Engineer: The target is a MerR family transcriptional regulator from Actinomycetes: MNATELLATDRRAAIAAHHPELEPIDPDLLCLLELPDDLPEQLSIAEASELTGLTAHTLRYYERIGLVDVRRDTAGYRSYDRRAMARIVFISRLRASGMPIGTISHYLELVLEGDHTAPQRLALMQEHRDRIQRQLRDLQLALAVTDYKITVYGGTAAP

The starting nanobody, numbered sequentially along its chain, is: QVQLVESGGGLVQAGDSLRLSCAASGRTYDLLAMGWFRQAPGKERERVASILDFTDRTDYADSVKGRFTISRDNAKRTLYLQMNTLKPEDTAVYYCAAEGAYFGTYWGQGTQVTVSS

Folding the sequences together gives this model.
Amino acid sequence: MNATELLATDRRAAIAAHHPELEPIDPDLLCLLELPDDLPEQLSIAEASELTGLTAHTLRYYERIGLVDVRRDTAGYRSYDRRAMARIVFISRLRASGMPIGTISHYLELVLEGDHTAPQRLALMQEHRDRIQRQLRDLQLALAVTDYKITVYGGTAAP
Amino acid sequence: QVQLVESGGGLVQAGDSLRLSCAASGRTYDLLAMGWFRQAPGKERERVASILDFTDRTDYADSVKGRFTISRDNAKRTLYLQMNTLKPEDTAVYYCAAEGAYFGTYWGQGTQVTVSS
Repeated sequence: MNATELLATDRRAAIAAHHPELEPIDPDLLCLLELPDDLPEQLSIAEASELTGLTAHTLRYYERIGLVDVRRDTAGYRSYDRRAMARIVFISRLRASGMPIGTISHYLELVLEGDHTAPQRLALMQEHRDRIQRQLRDLQLALAVTDYKITVYGGTAAP
Repeated sequence: QVQLVESGGGLVQAGDSLRLSCAASGRTYDLLAMGWFRQAPGKERERVASILDFTDRTDYADSVKGRFTISRDNAKRTLYLQMNTLKPEDTAVYYCAAEGAYFGTYWGQGTQVTVSS
């Protein structure tokens, strides 16, 4: 096992240790980090929109603000390759977990500036972790209330 | 996940040019940025140049601006550092590095560049 594989294994163990109320990350959930193996080499904006669930407006917005470079085909239409799609998914996951677009841009600038910005990047991720933790607690409460009402109305709440 | 292999180092004279290459393999579309770092004997490792993976934005250390150019070839999955007007103070082991989107930083083994006066 090489050093990279050992580090990946250590991260799974660390996640489990910090969140003992949560099961280890389900392998099916980890598959959501991957794009399909049979992804076309080039996608139109309509195809990219369908695959990601993002609107064409959002996809053009990401390009317009410089978060992703999108190539044009011979007719001048946007063409998304696997690299562009991977980037779009990454950005959208951060946004979906509550990271503002300006914070995403700032984070990427810090990455570009090099390793001396690691303390600022750490602080940024710690703040985002706290935001995610608050969202998780809110969702856990919402689920508990929903399960209670299902039971009160004569249903069965399932895990 | 990502393996990085540098090449192109060697012994050159002051004023010469040299191009370093970094071949990347594995899941290279999950990267945020790539860059070149260097470490001279007895000194701390320093960033030389960096490039974001999904735009062409670059950044350089002041000591190499105007002399070094970072570039990449996405089809070959290769990062380059063109080093012009080399000076003895550029002598160092040069490392390719990549910042992963979901995981940590990947490092190559390094390639020696020696600039004689």

Analyst: The structures and binding effects, however plausible, are computed rather than measured.

Engineer: Is L31D+L52I likely to harm binding?

Analyst: Yes, it is predicted to be harmful. In CDR1, L31 only grazes target R87, while L52 in CDR2 rests against target L112. The variant has no reliable pose, so the effects of adding a charge and moving the side chain's branch point cannot be separated. The starting design remains the baseline.

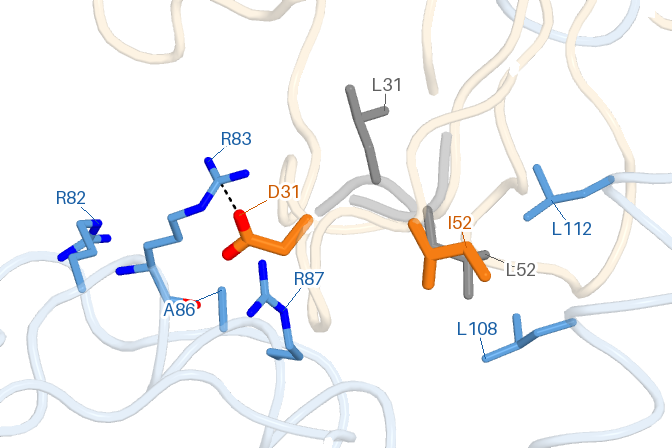
L31D+L52I near target R87 and L112, with old side chains gray, new ones orange and target residues blue. Here and below, any dashes link polar atoms that lie close in one sampled model; the text follows the consensus of the predictions, so the two can differ.

Engineer: Does Y29I+A101V do anything to binding?

Analyst: Yes, it weakens predicted binding. Y29 in CDR1 lies against target R82, R83 and A86, and A101 in CDR3 meets target F90. Losing the aromatic ring may cost packing along that helix, but the new contacts are uncertain and either substitution could be responsible.

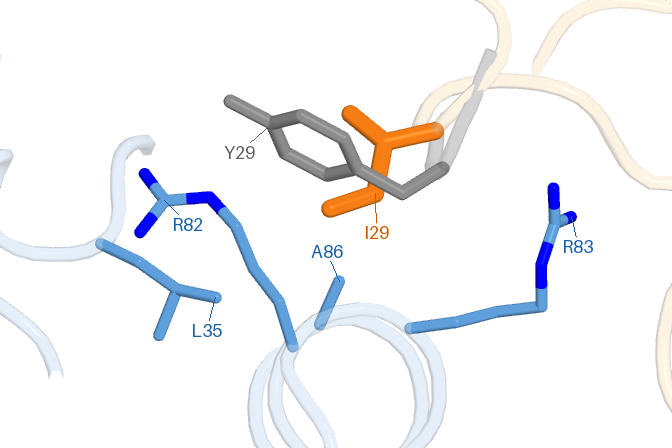
Y29I with target L35, R82, R83 and A86.

Engineer: Describe how the A101D variant binds compared with the baseline.

Analyst: It is expected to bind more weakly. Aspartate puts a charge where alanine touches target F90. No dependable pose emerges, but a carboxylate is plausibly a poor partner for that nonpolar ring, which offers little in exchange for the water it displaces.

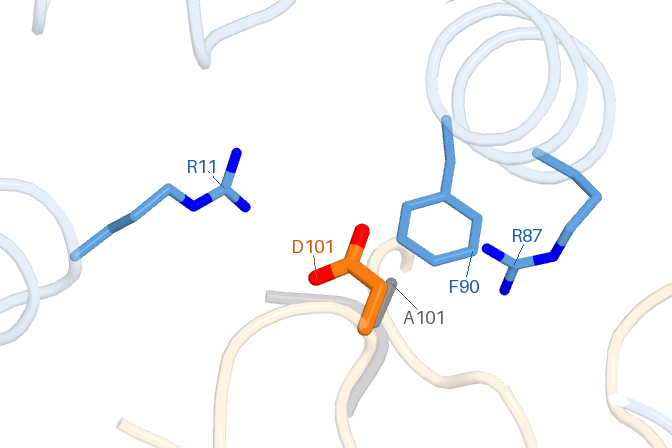
A101D with target R11, R87 and F90.

Engineer: Does Y29P+L31R+I51F+Y106M lose or gain affinity?

Analyst: It loses predicted affinity. Proline removes the ring that covers target R82, R83 and A86. Binder L31, I51 in CDR2 and Y106 in CDR3 only brush target R87, L112 and T4, respectively. With four substitutions and no clear placement on the target, the cause stays open.

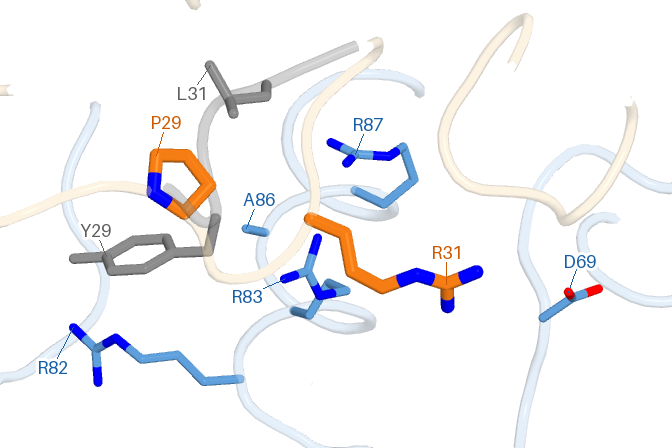
Y29P+L31R overlaid on the earlier design's pose, with target R82, R83, A86 and R87.

Engineer: Is R57Y likely to be harmful?

Analyst: Yes, the prediction is weaker binding. R57 in CDR2 forms a salt bridge with target E109 and leans on target L112. Tyrosine's position is unresolved, but a neutral ring cannot keep that charge pair, which may explain the loss.

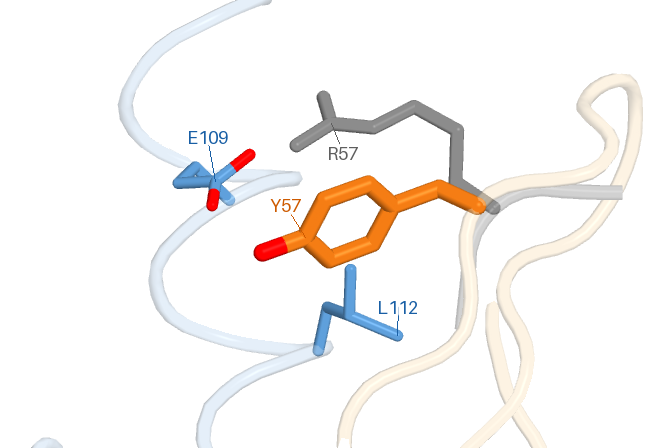
R57Y overlaid on the earlier design's pose, with target E109 and L112.

Engineer: Does L52A+F54I+D59Y+F103Y affect binding at all?

Analyst: Yes, modelled binding weakens. In CDR2, L52 and D59 both touch target L112, while F54 lies against target R87 and shares a backbone hydrogen bond with target D69. F103 in CDR3 contacts target R11. Alanine may leave a gap in the packing, but without a trustworthy pose no single substitution can be blamed.

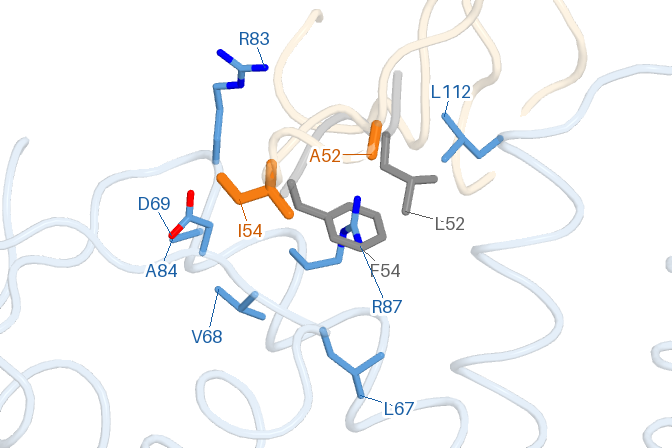
L52A+F54I with target D69, R87 and L112.

Engineer: How does the L31E variant bind compared with the baseline?

Analyst: More weakly, according to the prediction. Binder L31 hardly reaches target R87, and glutamate cannot be placed with confidence, so the contacts do not explain this. An acid near an arginine is no guarantee of a useful salt bridge.

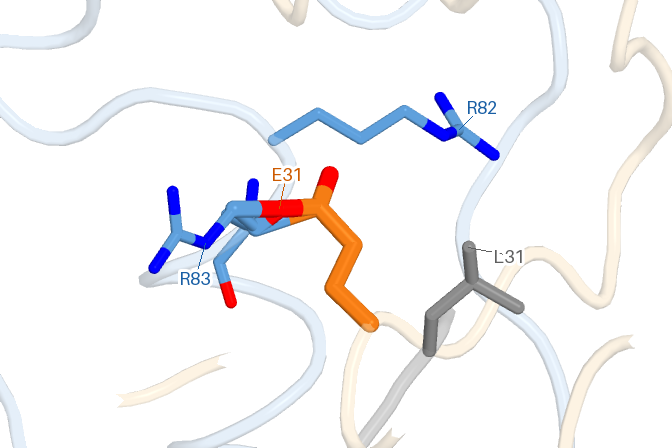
L31E with target R82 and R83.

Engineer: Does D56L+Y102F lose or gain affinity?

Analyst: It is computed to lose affinity. D56 in CDR2 hydrogen-bonds through its backbone to target D69, despite their like charges. Y102 in CDR3 sits against target L33 and F90 and hydrogen-bonds to target R93. The substitutions remove a possible repulsion and a hydroxyl, but the resulting pose is too uncertain to show why the pair fares worse.

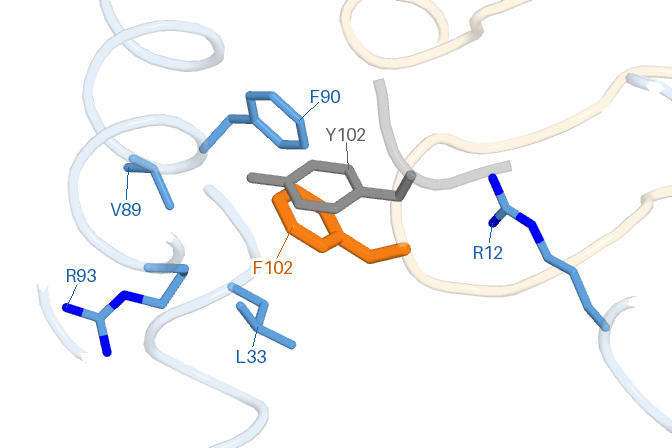
Y102F with target L33, V89, F90 and R93.

Engineer: Is Y102Q likely to hurt binding?

Analyst: Yes, it is expected to. Glutamine can form hydrogen bonds but lacks the broad ring that meets target L33 and F90. Lost packing is a reasonable inference, though there is no reliable pose to confirm it. The baseline is still the starting design.

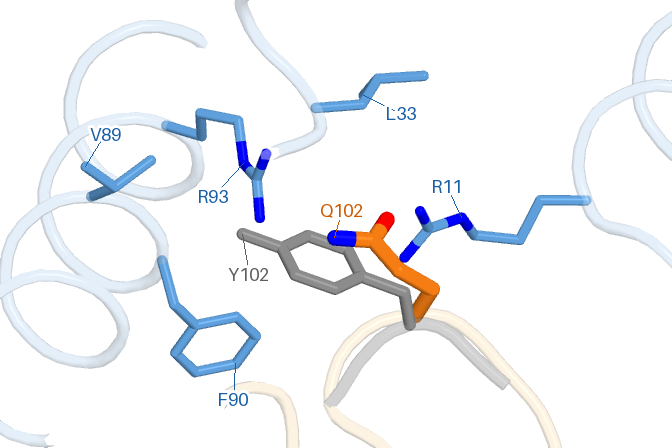
Y102Q with target L33, V89, F90 and R93.

Engineer: Does D59K do anything to binding?

Analyst: Yes, it strengthens predicted binding. Lysine keeps the aspartate's contact with target L112, adds packing against target E113, and forms salt bridges with target E109 and E113. A positive charge appears to suit this acidic helix. Framework R47 also trades packing for a salt bridge with target E113, while binder F103 loses contact with target R11. D59K is carried forward as the baseline.

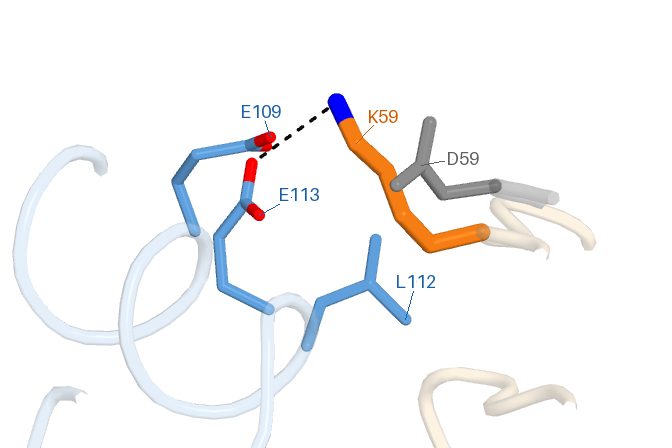
D59K with target E109, L112 and E113.

Engineer: Describe how the Y102F variant binds compared with that baseline.

Analyst: It is modelled to bind more weakly. Both rings rest against target L33 and F90, and in this baseline the tyrosine shows no hydrogen bond to target R93. The contacts therefore do not explain the cost of removing the hydroxyl.

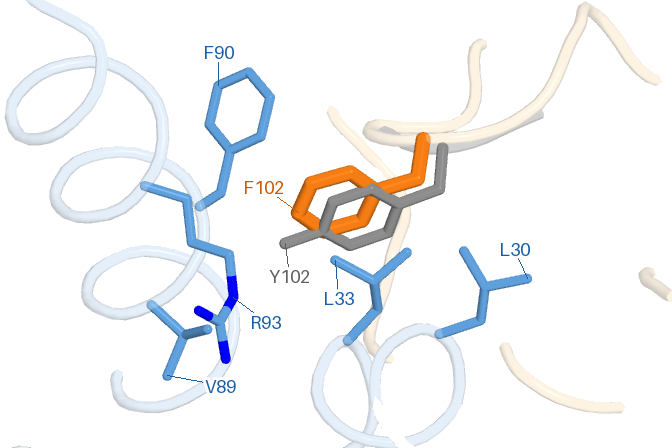
Y102F with target L30, L33, F90 and R93.

Engineer: Does Y102I lose or gain affinity?

Analyst: Predicted affinity falls. Isoleucine keeps the contact with target L33 but loses target F90, suggesting that the shorter, branched side chain cannot span both. Elsewhere, binder R27 approaches the like charge of target R11, and binder F54 picks up target A84.

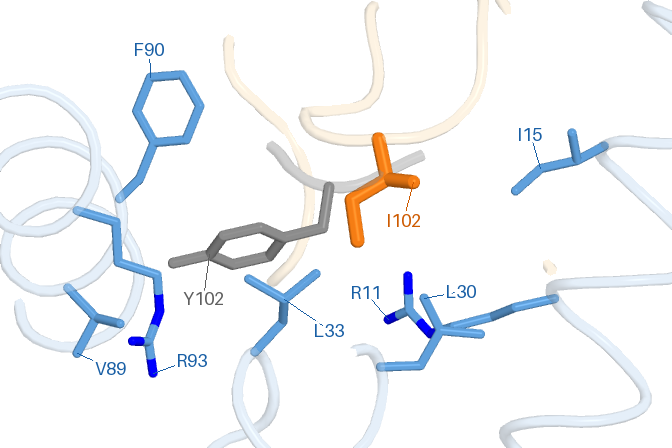
Y102I with target R11, L33 and F90.

Engineer: Is I51T+F54I+A101L+Y102F likely to be harmful?

Analyst: No, it is predicted to be beneficial. Binder L101 reaches target A86 as well as F90, and F102 adds target V89 and R93 to L33 and F90. Binder I54 keeps target R87 and gains V68, giving up L67, L108 and the backbone bond to D69. Binder T51, like isoleucine, only skims target L112.

Elsewhere, binder R27 gains contact with target L7 but nears R11, binder T55 leaves target V68 and D69, and binder D56 loses its bond to target D69. Fuller nonpolar coverage around target F90 may outweigh the losses, but no substitution can take the credit, and Y102F alone is unfavorable. All four join the baseline.

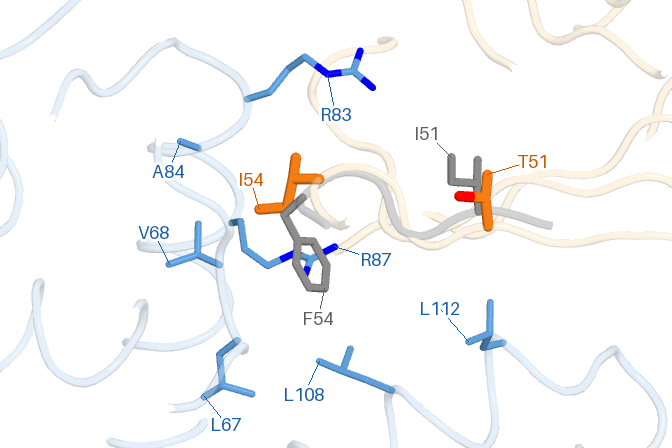
I51T+F54I with target L67, V68, R87, L108 and L112.

Engineer: Does D30N+L52S+I54V+L101F change binding at all?

Analyst: Yes, it greatly weakens predicted binding. D30 in CDR1 gives up the charge that pairs with target R11. Serine replaces the leucine covering target L108 and L112, valine shortens the side chain against target V68 and R87, and phenylalanine adds bulk by target A86 and F90. Any of these could matter, and no convincing pose distinguishes them.

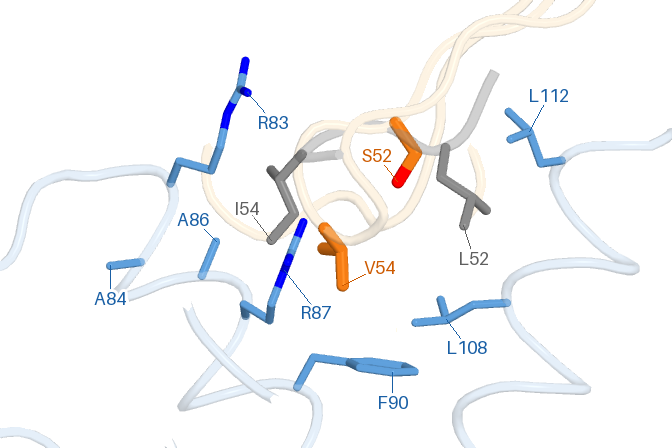
L52S+I54V with target R87, L108 and L112.

Engineer: How does L52R+L101W bind compared with the baseline?

Analyst: It is expected to bind far more weakly. Arginine brings a charge to the nonpolar contact with target L108 and L112, and tryptophan may be too large for leucine's place against target A86 and F90. Both explanations are tentative, since the substitutions come together and the variant has no settled pose.

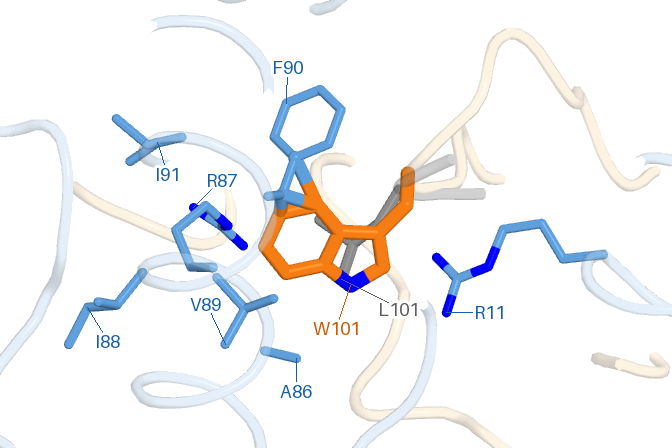
L101W with target A86, R87 and F90.

Engineer: Does Y29W+T55K lose or gain affinity?

Analyst: It makes a large gain in predicted affinity. Binder Y29 touches only target R82 in this baseline, whereas the wider tryptophan covers R82 and R83. In CDR2, T55 grazes target G66, D69 and R87, while K55 makes a backbone hydrogen bond to D69, with no salt bridge.

Binder L52 and R57 gain hydrogen bonds to target R87 and G66, respectively, and binder I54 adds target D69. Binder R27 loses target L7, and binder L32 loses target Y107. Broader ring packing and a closer CDR2 fit may both contribute. The pair enters the baseline.

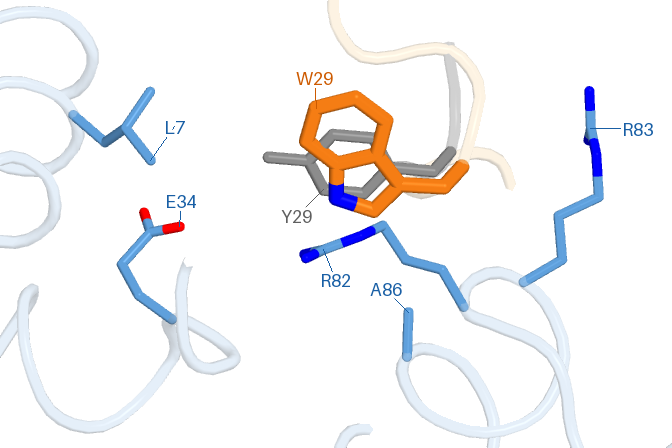
Y29W with target R82, R83 and A86.

Engineer: Is I54F+K59D likely to harm binding?

Analyst: Yes, the predicted harm is large. Binder I54 fits along the target loop from G66 to D69 and against R87, but phenylalanine keeps only L67 and R87 while adding L108. Binder D59 retains target L112 but loses lysine's packing and salt bridge with E113. Framework R45 and R47 lose salt bridges to target D115 and E113, and framework F37 leaves target G114. Either reversal could contribute, and neither is kept.

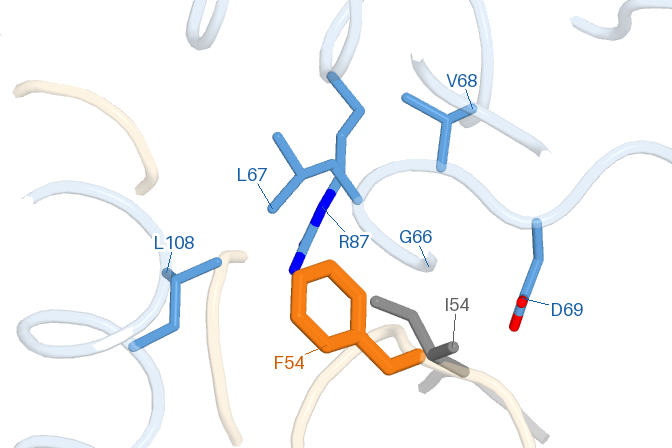
I54F with target G66, L67, V68, D69, R87 and L108.

Engineer: Which design is best overall?

Analyst: The one carrying Y29W+I51T+F54I+T55K+D59K+A101L+Y102F, which has a confidently modelled interface and is predicted to bind far better than the start: QVQLVESGGGLVQAGDSLRLSCAASGRTWDLLAMGWFRQAPGKERERVASTLDIKDRTKYADSVKGRFTISRDNAKRTLYLQMNTLKPEDTAVYYCAAEGLFFGTYWGQGTQVTVSS

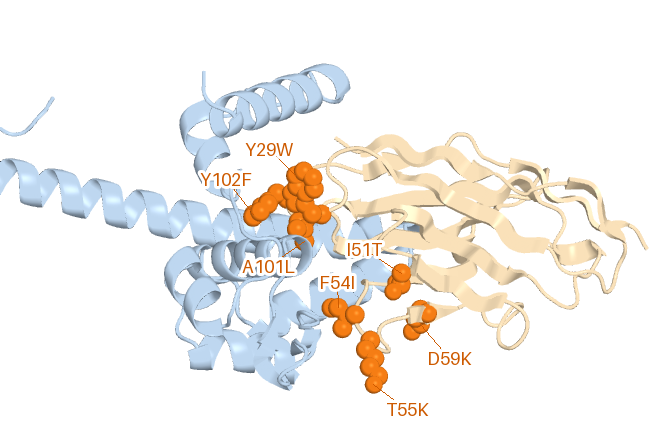
The final complex, with the target pale blue, the binder pale orange and side chains that differ from the start as orange spheres.

Engineer: What does this target want from a binder?

Analyst: The predictions favor positive side chains at binder positions 57 and 59, facing target E109 and E113, with framework R47 and R45 pairing with target E113 and D115. Beside these charges, they favor keeping binder L52 against target L108 and L112.

Around target F90, they favor a nonpolar residue such as leucine at binder position 101 and an aromatic ring at 102. Binder W29 suits target R82 and R83, while binder I54 and K55 follow the target loop from G66 to D69. Support for W29, I54, K55, L101 and F102 comes only from combinations.

The predictions disfavor acids at binder positions 31, 59 and 101, tyrosine at 57, and loss of the ring at 102. Less certainly, because other substitutions accompany them, they also argue against replacing L52, removing the ring at 29 or putting a bulky aromatic at 101.